# Mutating a nanobody against EF_2693

The target is the UPF0213 protein EF_2693 from Enterococcus faecalis.

Target sequence: MENKKSHYFYVLLCQDGSFYGGYTTEPERRLTEHNSGTGAKYTRLAKRRPVIMIHTEKFETRSEATKAEAAFKKLTRKQKEQYLKTFH

Starting nanobody, numbered sequentially along the chain: QWQLVESGGGLVQAGGSLRLSCTASGFTISRASMGWYRQTAGNEREWVAFILPNGSIYYADSVKGRFTISRDNAKNTVYLQMNSLKPEDTAVYYCAALTLKRLKISWGQGTPVTVSS

A model of the two together, with the target as the first chain:
């Protein structure tokens, strides 16, 4: 069996101070896309770039990673900050 | 006051190497996401490399295998070792930092790197 892909939930801090939560199997490619404006619709706005990665979580399955992403996206700003502090 | 000071830039021939340094003051880098970006005239800053507080390291495809990010927590300094340099690596290189205490990206002043053919 070939190498399994790793599945990541990740969080960016954008230049405007907002958080962006996402899913990827290739964090390096995805971060390049975000910073070049070819990533998500959210980061296509120049005022949100550059972005810096503040958090990643690796999962064995896409389902686990996308569940983490969805859960993070539902949090308030204060809750997002608290969640990130538990990992740092 | 939070400050980042880059050094180590300069003029180098293609195929050569440089090591950039970024020394932080006002915060400890061990709890920070640290990274390097670069910028050429007329373009936005391009991400180059990150190191997260947990030690995870990521590189842009354009530099992978040639550049290495590292940190020395005792010196509160992050490094970018740049090997096998190409003319397209010519840029101003910026150090960036983020901690959860501040939630704002801090930037250094930039250090110019010129790779001549």

All structures and outcomes here are computed predictions, untested by experiment.

## S33T and Y58L

The binder's Ser33, in CDR1, touches target Ile52 and hydrogen-bonds to the Met53 backbone. Its CDR2 residue Tyr58 lies against target Pro27, Glu28, Met53 and Thr56, hydrogen-bonding to the last. What do threonine and leucine do here?

The mutant underperforms in silico, so the starting design remains the current lead. Thr33 keeps serine's contacts, while Leu58 retains only target Glu28 and Met53, and CDR3 loses touch with target Glu81 and His88. These changes do not establish which mutation is responsible.

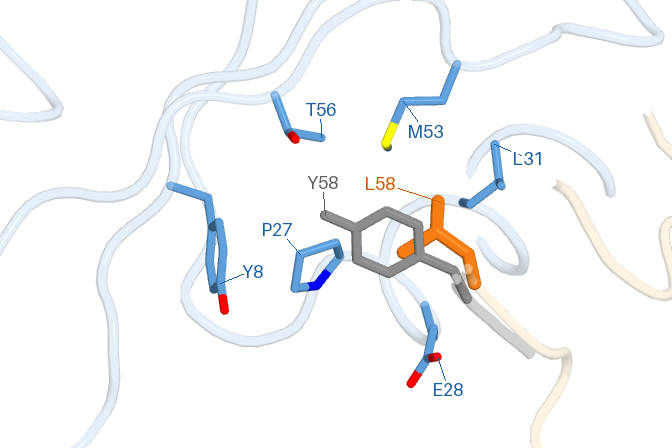
Y58L near target Pro27, Glu28, Met53 and Thr56, with the old side chain gray, the new one orange and target residues blue. Each close-up shows one of several predicted models, with close polar atoms joined by dashes; only those that persist from model to model count as bonds in the text.

## Y58L and K104R

Binder Lys104, in CDR3, only grazes target Leu13. What if it becomes arginine alongside the same replacement of Tyr58?

This pair is expected to enhance affinity and becomes the current lead. Leu58 again meets target Glu28 and Met53, and Arg104 stays peripheral. Framework Trp47 gains a hydrogen bond to target Thr32, but it did so in the previous mutant too, so the contacts leave the improvement unexplained.

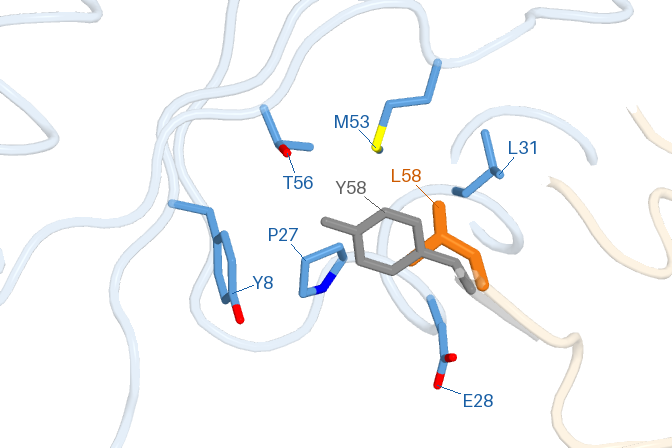
Y58L beside target Pro27, Glu28, Met53 and Thr56.

## P53R, L58H and L98G

In CDR2, Pro53 rests on target His88, and Leu58 on target Glu28 and Met53. In CDR3, Leu98 covers target Leu13, Ile52 and Ile54. How does replacing all three turn out?

The combination is predicted to be neutral and is not kept. Arg53 hydrogen-bonds to the target backbone at Ile54 and His88, His58 meets target Pro27, Glu28 and Leu31, and Gly98 largely vacates the hydrophobic patch. Gains and losses may cancel.

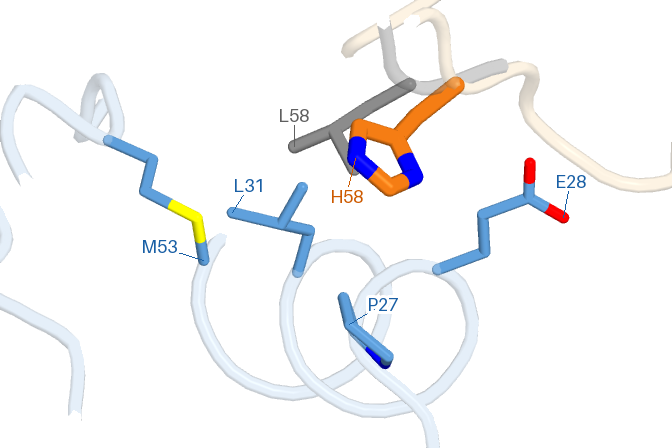
L58H with target Pro27, Glu28, Leu31 and Met53.

## R31L, P53R and L100I

Arg31 in CDR1 brushes target His88, which binder Pro53 also contacts. Leu100 in CDR3 sits against target Leu84 and His88. Does reworking this corner help?

The changes are predicted to be deleterious and are dropped. Arg53 bonds to the target backbone at Ile54, Leu84 and Phe87, but Leu31 finds no lasting partner and Ile100 makes only glancing contact. Binder Leu103 also leaves target Phe19, so lost nonpolar packing may outweigh the new hydrogen bonds.

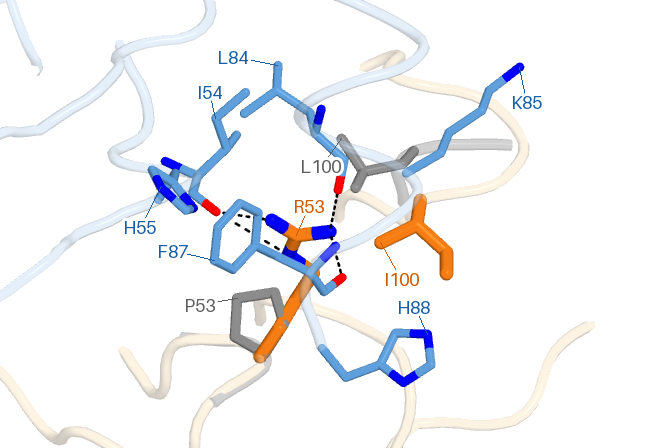
P53R and L100I around target Ile54, Leu84, Phe87 and His88.

## I57N, L58H and L100Q

Ile57 in CDR2 skims target Glu28, binder Leu58 contacts target Glu28 and Met53, and binder Leu100 contacts target Leu84 and His88. What happens when all three turn polar?

Affinity is expected to fall sharply, and the current lead stands. The mutant cannot be placed reliably on the target, leaving no contacts to interpret. His58 appeared in a neutral mutant, so suspicion falls more on Asn57 or Gln100.

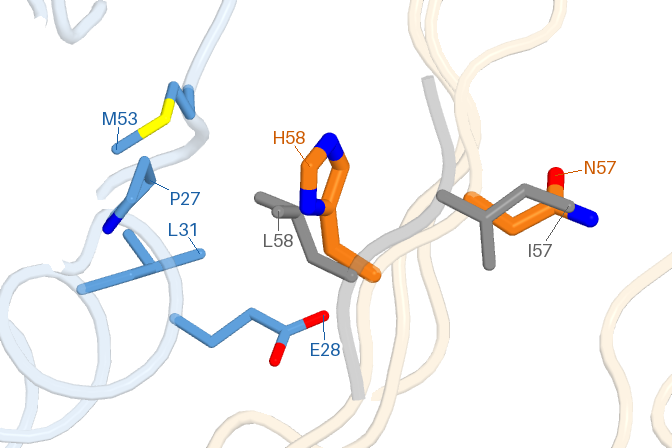
L58H and I57N near target Pro27, Glu28, Leu31 and Met53.

## R31L and L103F

Leu103 in CDR3 touches target Phe19 and Glu81, while binder Arg31 hardly reaches target His88. How do phenylalanine at 103 and leucine at 31 fare?

They are predicted to be tolerated, without a gain, and are not retained. Phe103 spreads across target Phe19, Ile54, Glu81, Leu84 and Lys85, while Leu31 has no stable contact. Either the wider footprint adds little here or losing Arg31 offsets it.

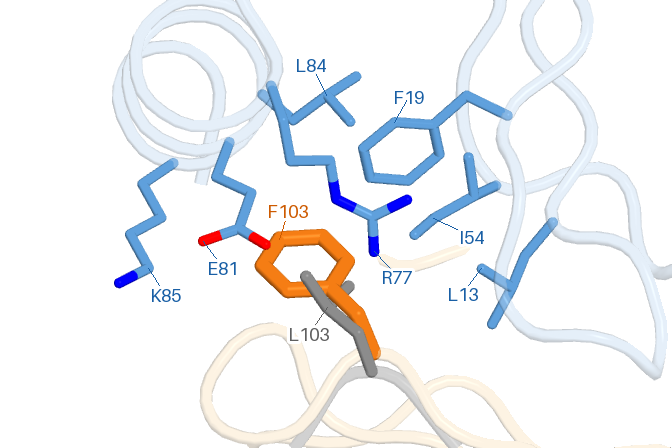
L103F among target Phe19, Ile54, Glu81, Leu84 and Lys85.

## L58R and L100Q

Binder Leu58 adjoins target Glu28 and Met53, and binder Leu100 adjoins target Leu84 and His88. Can arginine and glutamine take their places?

The pair is predicted to be severely damaging and is discarded, with no dependable binding geometry. Both mutants carrying Gln100 fare very badly, which suggests that a polar amide suits the surface near target Leu84 poorly. Arg58 may also contribute.

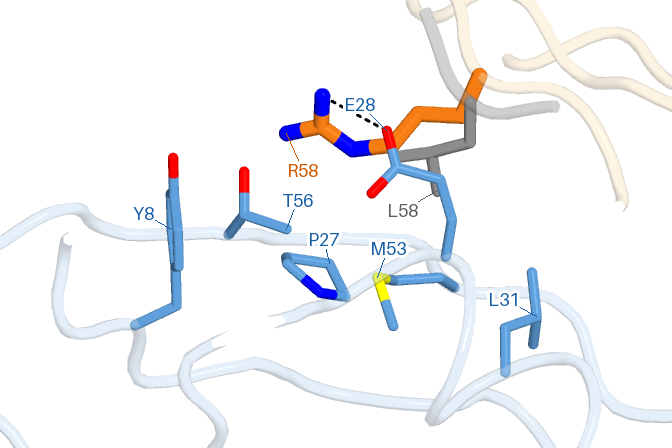
L58R near target Pro27, Glu28, Met53 and Thr56.

## P53R and L100I

Binder Pro53 and Leu100 share target His88, with the leucine also on target Leu84. What follows if they are replaced while Arg31 stays?

In silico, the mutant matches the current lead, which is retained. Arg53 bonds to the backbone of target Leu84 and touches His88, while Ile100 settles against target Leu84 and Lys85. The earlier mutant that also carried R31L underperformed, pointing to a cost for losing Arg31 in this setting.

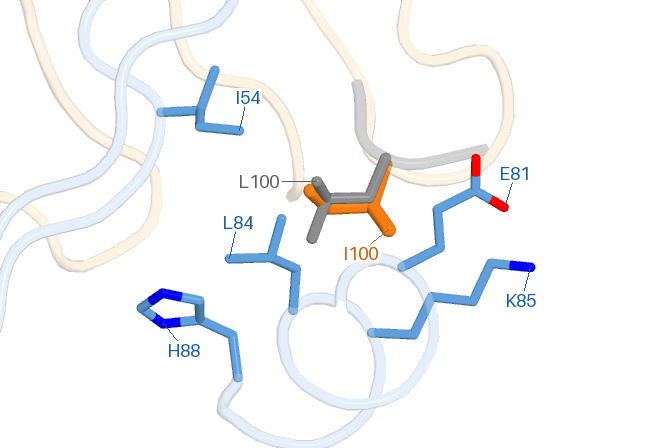
L100I beside target Leu84, Lys85 and His88.

## S33T, L100I and L103F

Binder Ser33 now only skirts target Ile52 and Met53. In CDR3, Leu100 meets target Leu84 and His88, and Leu103 meets target Phe19 and Glu81. What comes of two β-branched residues and a ring?

The predicted effect is neutral, and none is adopted. Thr33 contacts target Ile52 and bonds to the Met53 backbone, Ile100 reaches target Ile54, Lys85 and His88, and Phe103 repeats its broad footprint. Binder Trp47 loses its hold on target Thr32, possibly offsetting these additions.

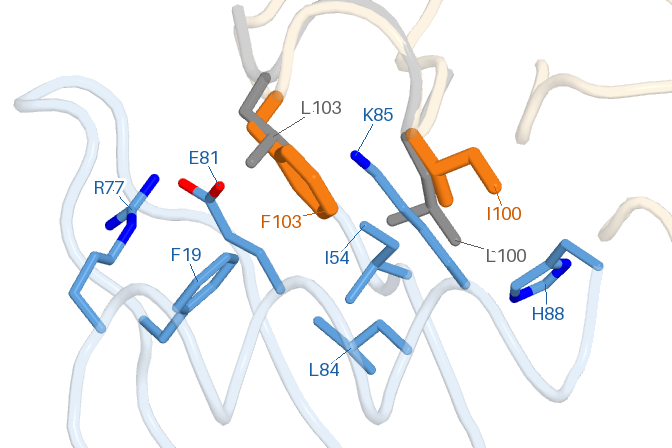
L103F and L100I with target Phe19, Ile54, Leu84, Lys85 and His88.

## R31L and N54S

Binder Arg31 lightly touches target His88, and Asn54 in CDR2 lightly touches target Thr56 and His88. Does replacing them matter?

The mutations are expected to reduce affinity and are left behind. Neither new residue holds a consistent contact, and framework Tyr37 slips off target Pro50. A small shift in the binder's seating could be responsible, though neither mutation is isolated.

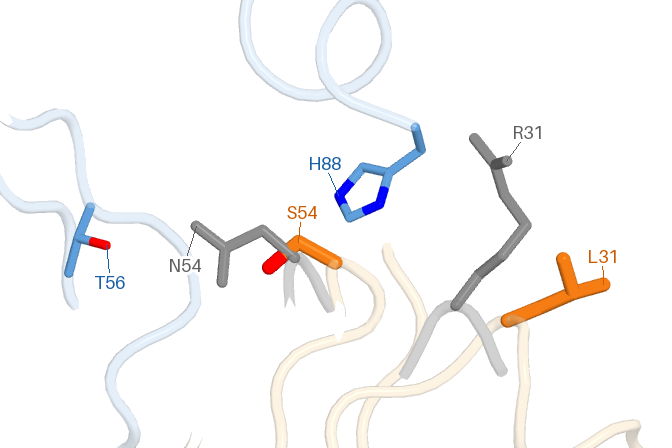
N54S and R31L near target Thr56 and His88.

## N54Y, S56Y and L100Y

In CDR2, Asn54 grazes target Thr56 and His88, and Ser56 has no regular partner. Binder Leu100 lies on target Leu84 and His88. How do three tyrosines compare?

They are predicted to be tolerated but no better, so the current lead stays. Tyr54 bonds to the backbone of target Phe87 and touches His88, and Tyr56 meets target Thr56. Tyr100 keeps leucine's partners and bonds to the backbone of target Ile54. This edge seems to have room for rings without rewarding them.

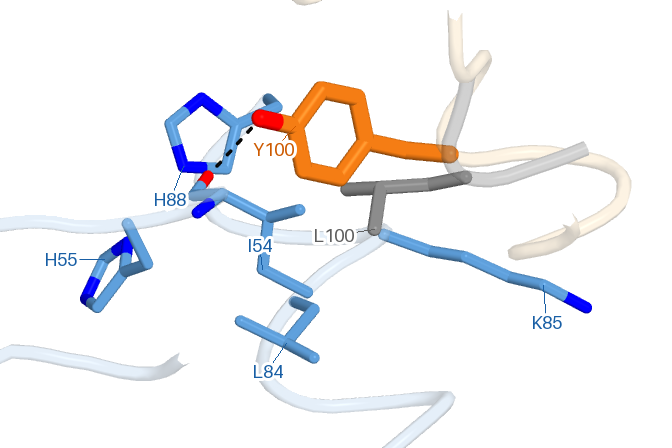
L100Y among target Ile54, Leu84 and His88.

## R31L, S33T and L58E

Binder Arg31 makes faint contact with target His88, as binder Ser33 does with target Ile52 and Met53. Binder Leu58 sits against target Glu28 and Met53. What is the effect of changing these together?

The mutant underperforms badly in silico and is rejected, with no trustworthy placement on the target. Charge repulsion is a plausible cause, since Glu58 would add an acid beside target Glu28, already close to binder Asp61. The other mutations may share the blame.

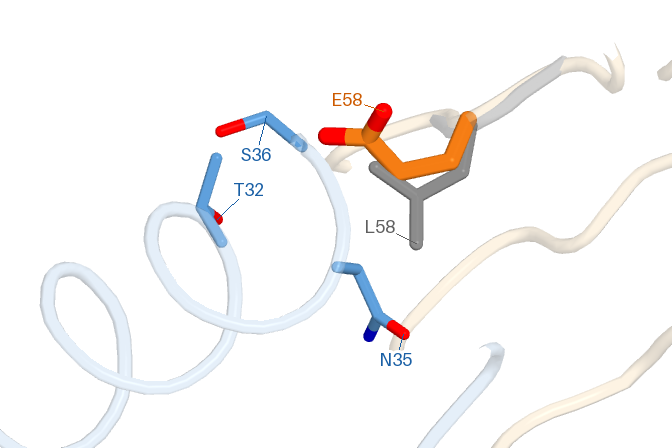
L58E, with the old binder laid onto the new pose, near target Thr32, Asn35 and Ser36.

## N54S, L98G and L103F

Binder Asn54 brushes target Thr56 and His88. In CDR3, Leu98 covers target Leu13, Ile52 and Ile54, and Leu103 touches target Phe19 and Glu81. What if the first two shrink while the third grows?

This trio is predicted to be strongly beneficial and becomes the current lead. Phe103 spans target Phe19, Ile54, Glu81, Leu84 and Lys85, while Ser54 and Gly98 make only slight contact. Binder Ser33, Phe50 and Leu52 gain contacts with target Ile54, Leu31 and His55, respectively.

Each mutation has appeared before without improvement, so the benefit probably depends on the combination. Removing the Leu98 side chain may let the larger ring and its neighbors settle around target Ile54.

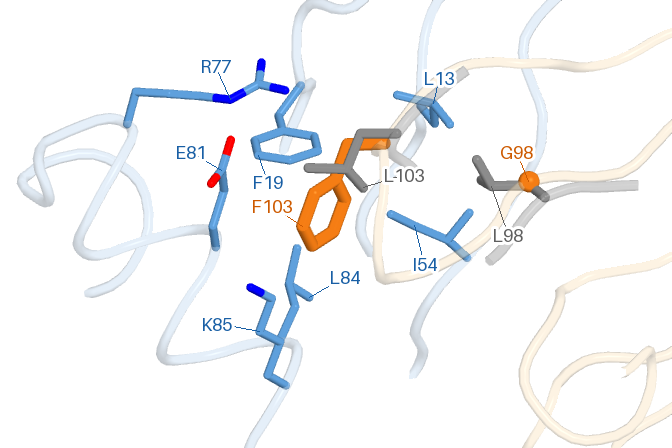
L103F and L98G around target Leu13, Phe19, Ile54, Glu81 and Leu84.

## L52M, S54Y and A97Y

In CDR2, Leu52 rests on target His55 and Ser54 skims target His88. Ala97 in CDR3 scarcely reaches target Ile52. How does extra bulk at all three perform?

It is predicted to be damaging and is not carried forward. Met52 contacts target Met53, Ile54 and His55, Tyr54 meets target His88, and Tyr97 remains marginal. Binder Phe50 and Leu58 lose target Leu31 and Met53, respectively, and binder Tyr37 loses a hydrogen bond to target Asn35. The bulk may disturb the fit elsewhere.

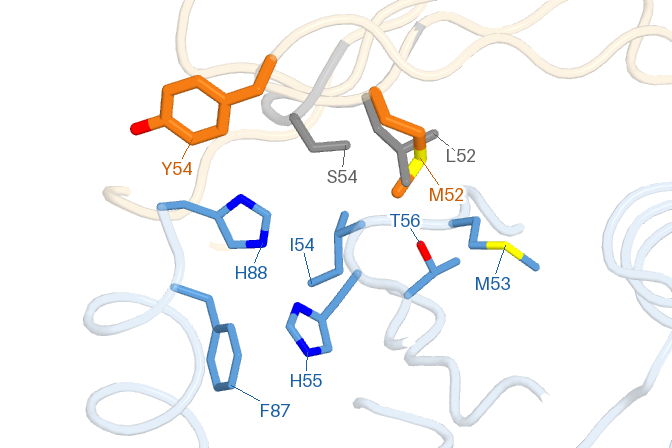
L52M and S54Y beside target Met53, Ile54, His55 and His88.

## S33T, P53R and L100I

Binder Ser33 bonds to the backbone of target Met53 and touches Ile54. Binder Pro53 contacts target His88, and binder Leu100 now contacts target Ile54 and His88. What do these familiar mutations do in this background?

The mutant slightly outperforms the current lead in silico and replaces it. Thr33 keeps the hydrogen bond and lies along target Ile52, Met53 and Ile54. Arg53 bonds to the target backbone at Ile54 and Leu84, and Ile100 shifts to target Lys85. Threonine's extra methyl and arginine's reach may both help, but their contributions cannot be separated.

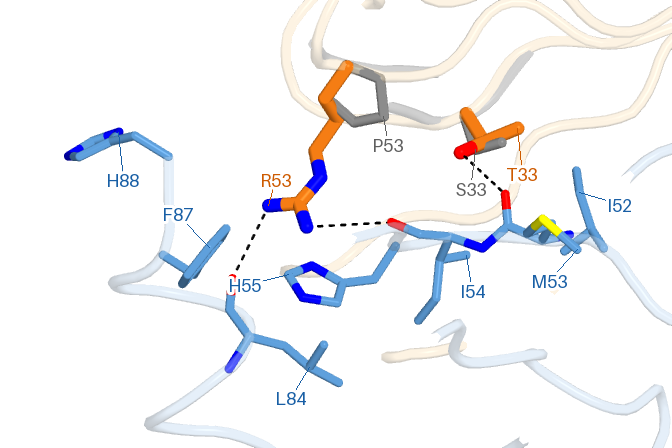
S33T and P53R with target Ile52, Met53, Ile54 and Leu84.

## The resulting design and what the predictions favor

The best design carries S33T, P53R, N54S, Y58L, L98G, L100I, L103F and K104R. Its interface is modelled confidently, and it far outperforms the start in silico.

Final sequence: QWQLVESGGGLVQAGGSLRLSCTASGFTISRATMGWYRQTAGNEREWVAFILRSGSILYADSVKGRFTISRDNAKNTVYLQMNSLKPEDTAVYYCAAGTIKRFRISWGQGTPVTVSS

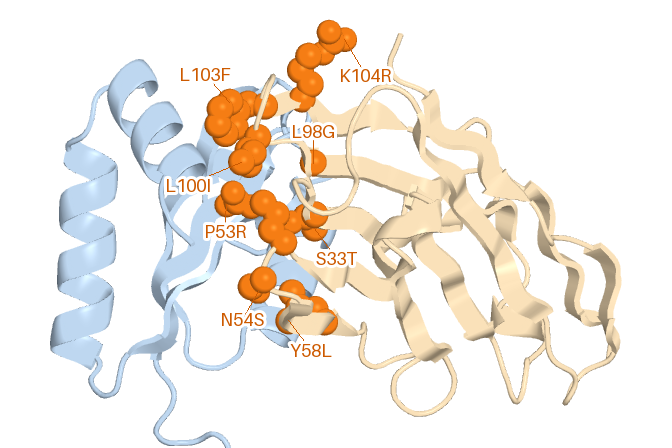
The whole final complex, with the target pale blue, the binder pale orange and side chains that differ from the start as orange spheres.

The predictions favor nonpolar coverage of target Phe19, Ile52, Ile54 and Leu84, with an aromatic ring at binder position 103 accompanied by Gly98 and Ser54. They also accommodate hydrogen bonds to the target backbone from a small hydroxyl residue at 33 and arginine at 53. Leucine suits position 58, and position 100 accepts leucine, isoleucine or tyrosine.

Unchanged framework residues carry much of the remaining interface. Binder Tyr37 and Trp107 lie against target Pro50, and binder Trp47 lies against the target helix bearing Glu28, Leu31 and Thr32. Binder Glu44 and Lys64 form salt bridges with target Arg49 and Glu28, respectively.

The predictions disfavor mutants with a charge at binder position 58, glutamine at 100, or added bulk at 52, 54 and 97 together, and no mutant lacking Arg31 improves. Since all these mutations came in groups, they are best judged as combinations, and extra contacts alone do not ensure better predicted affinity.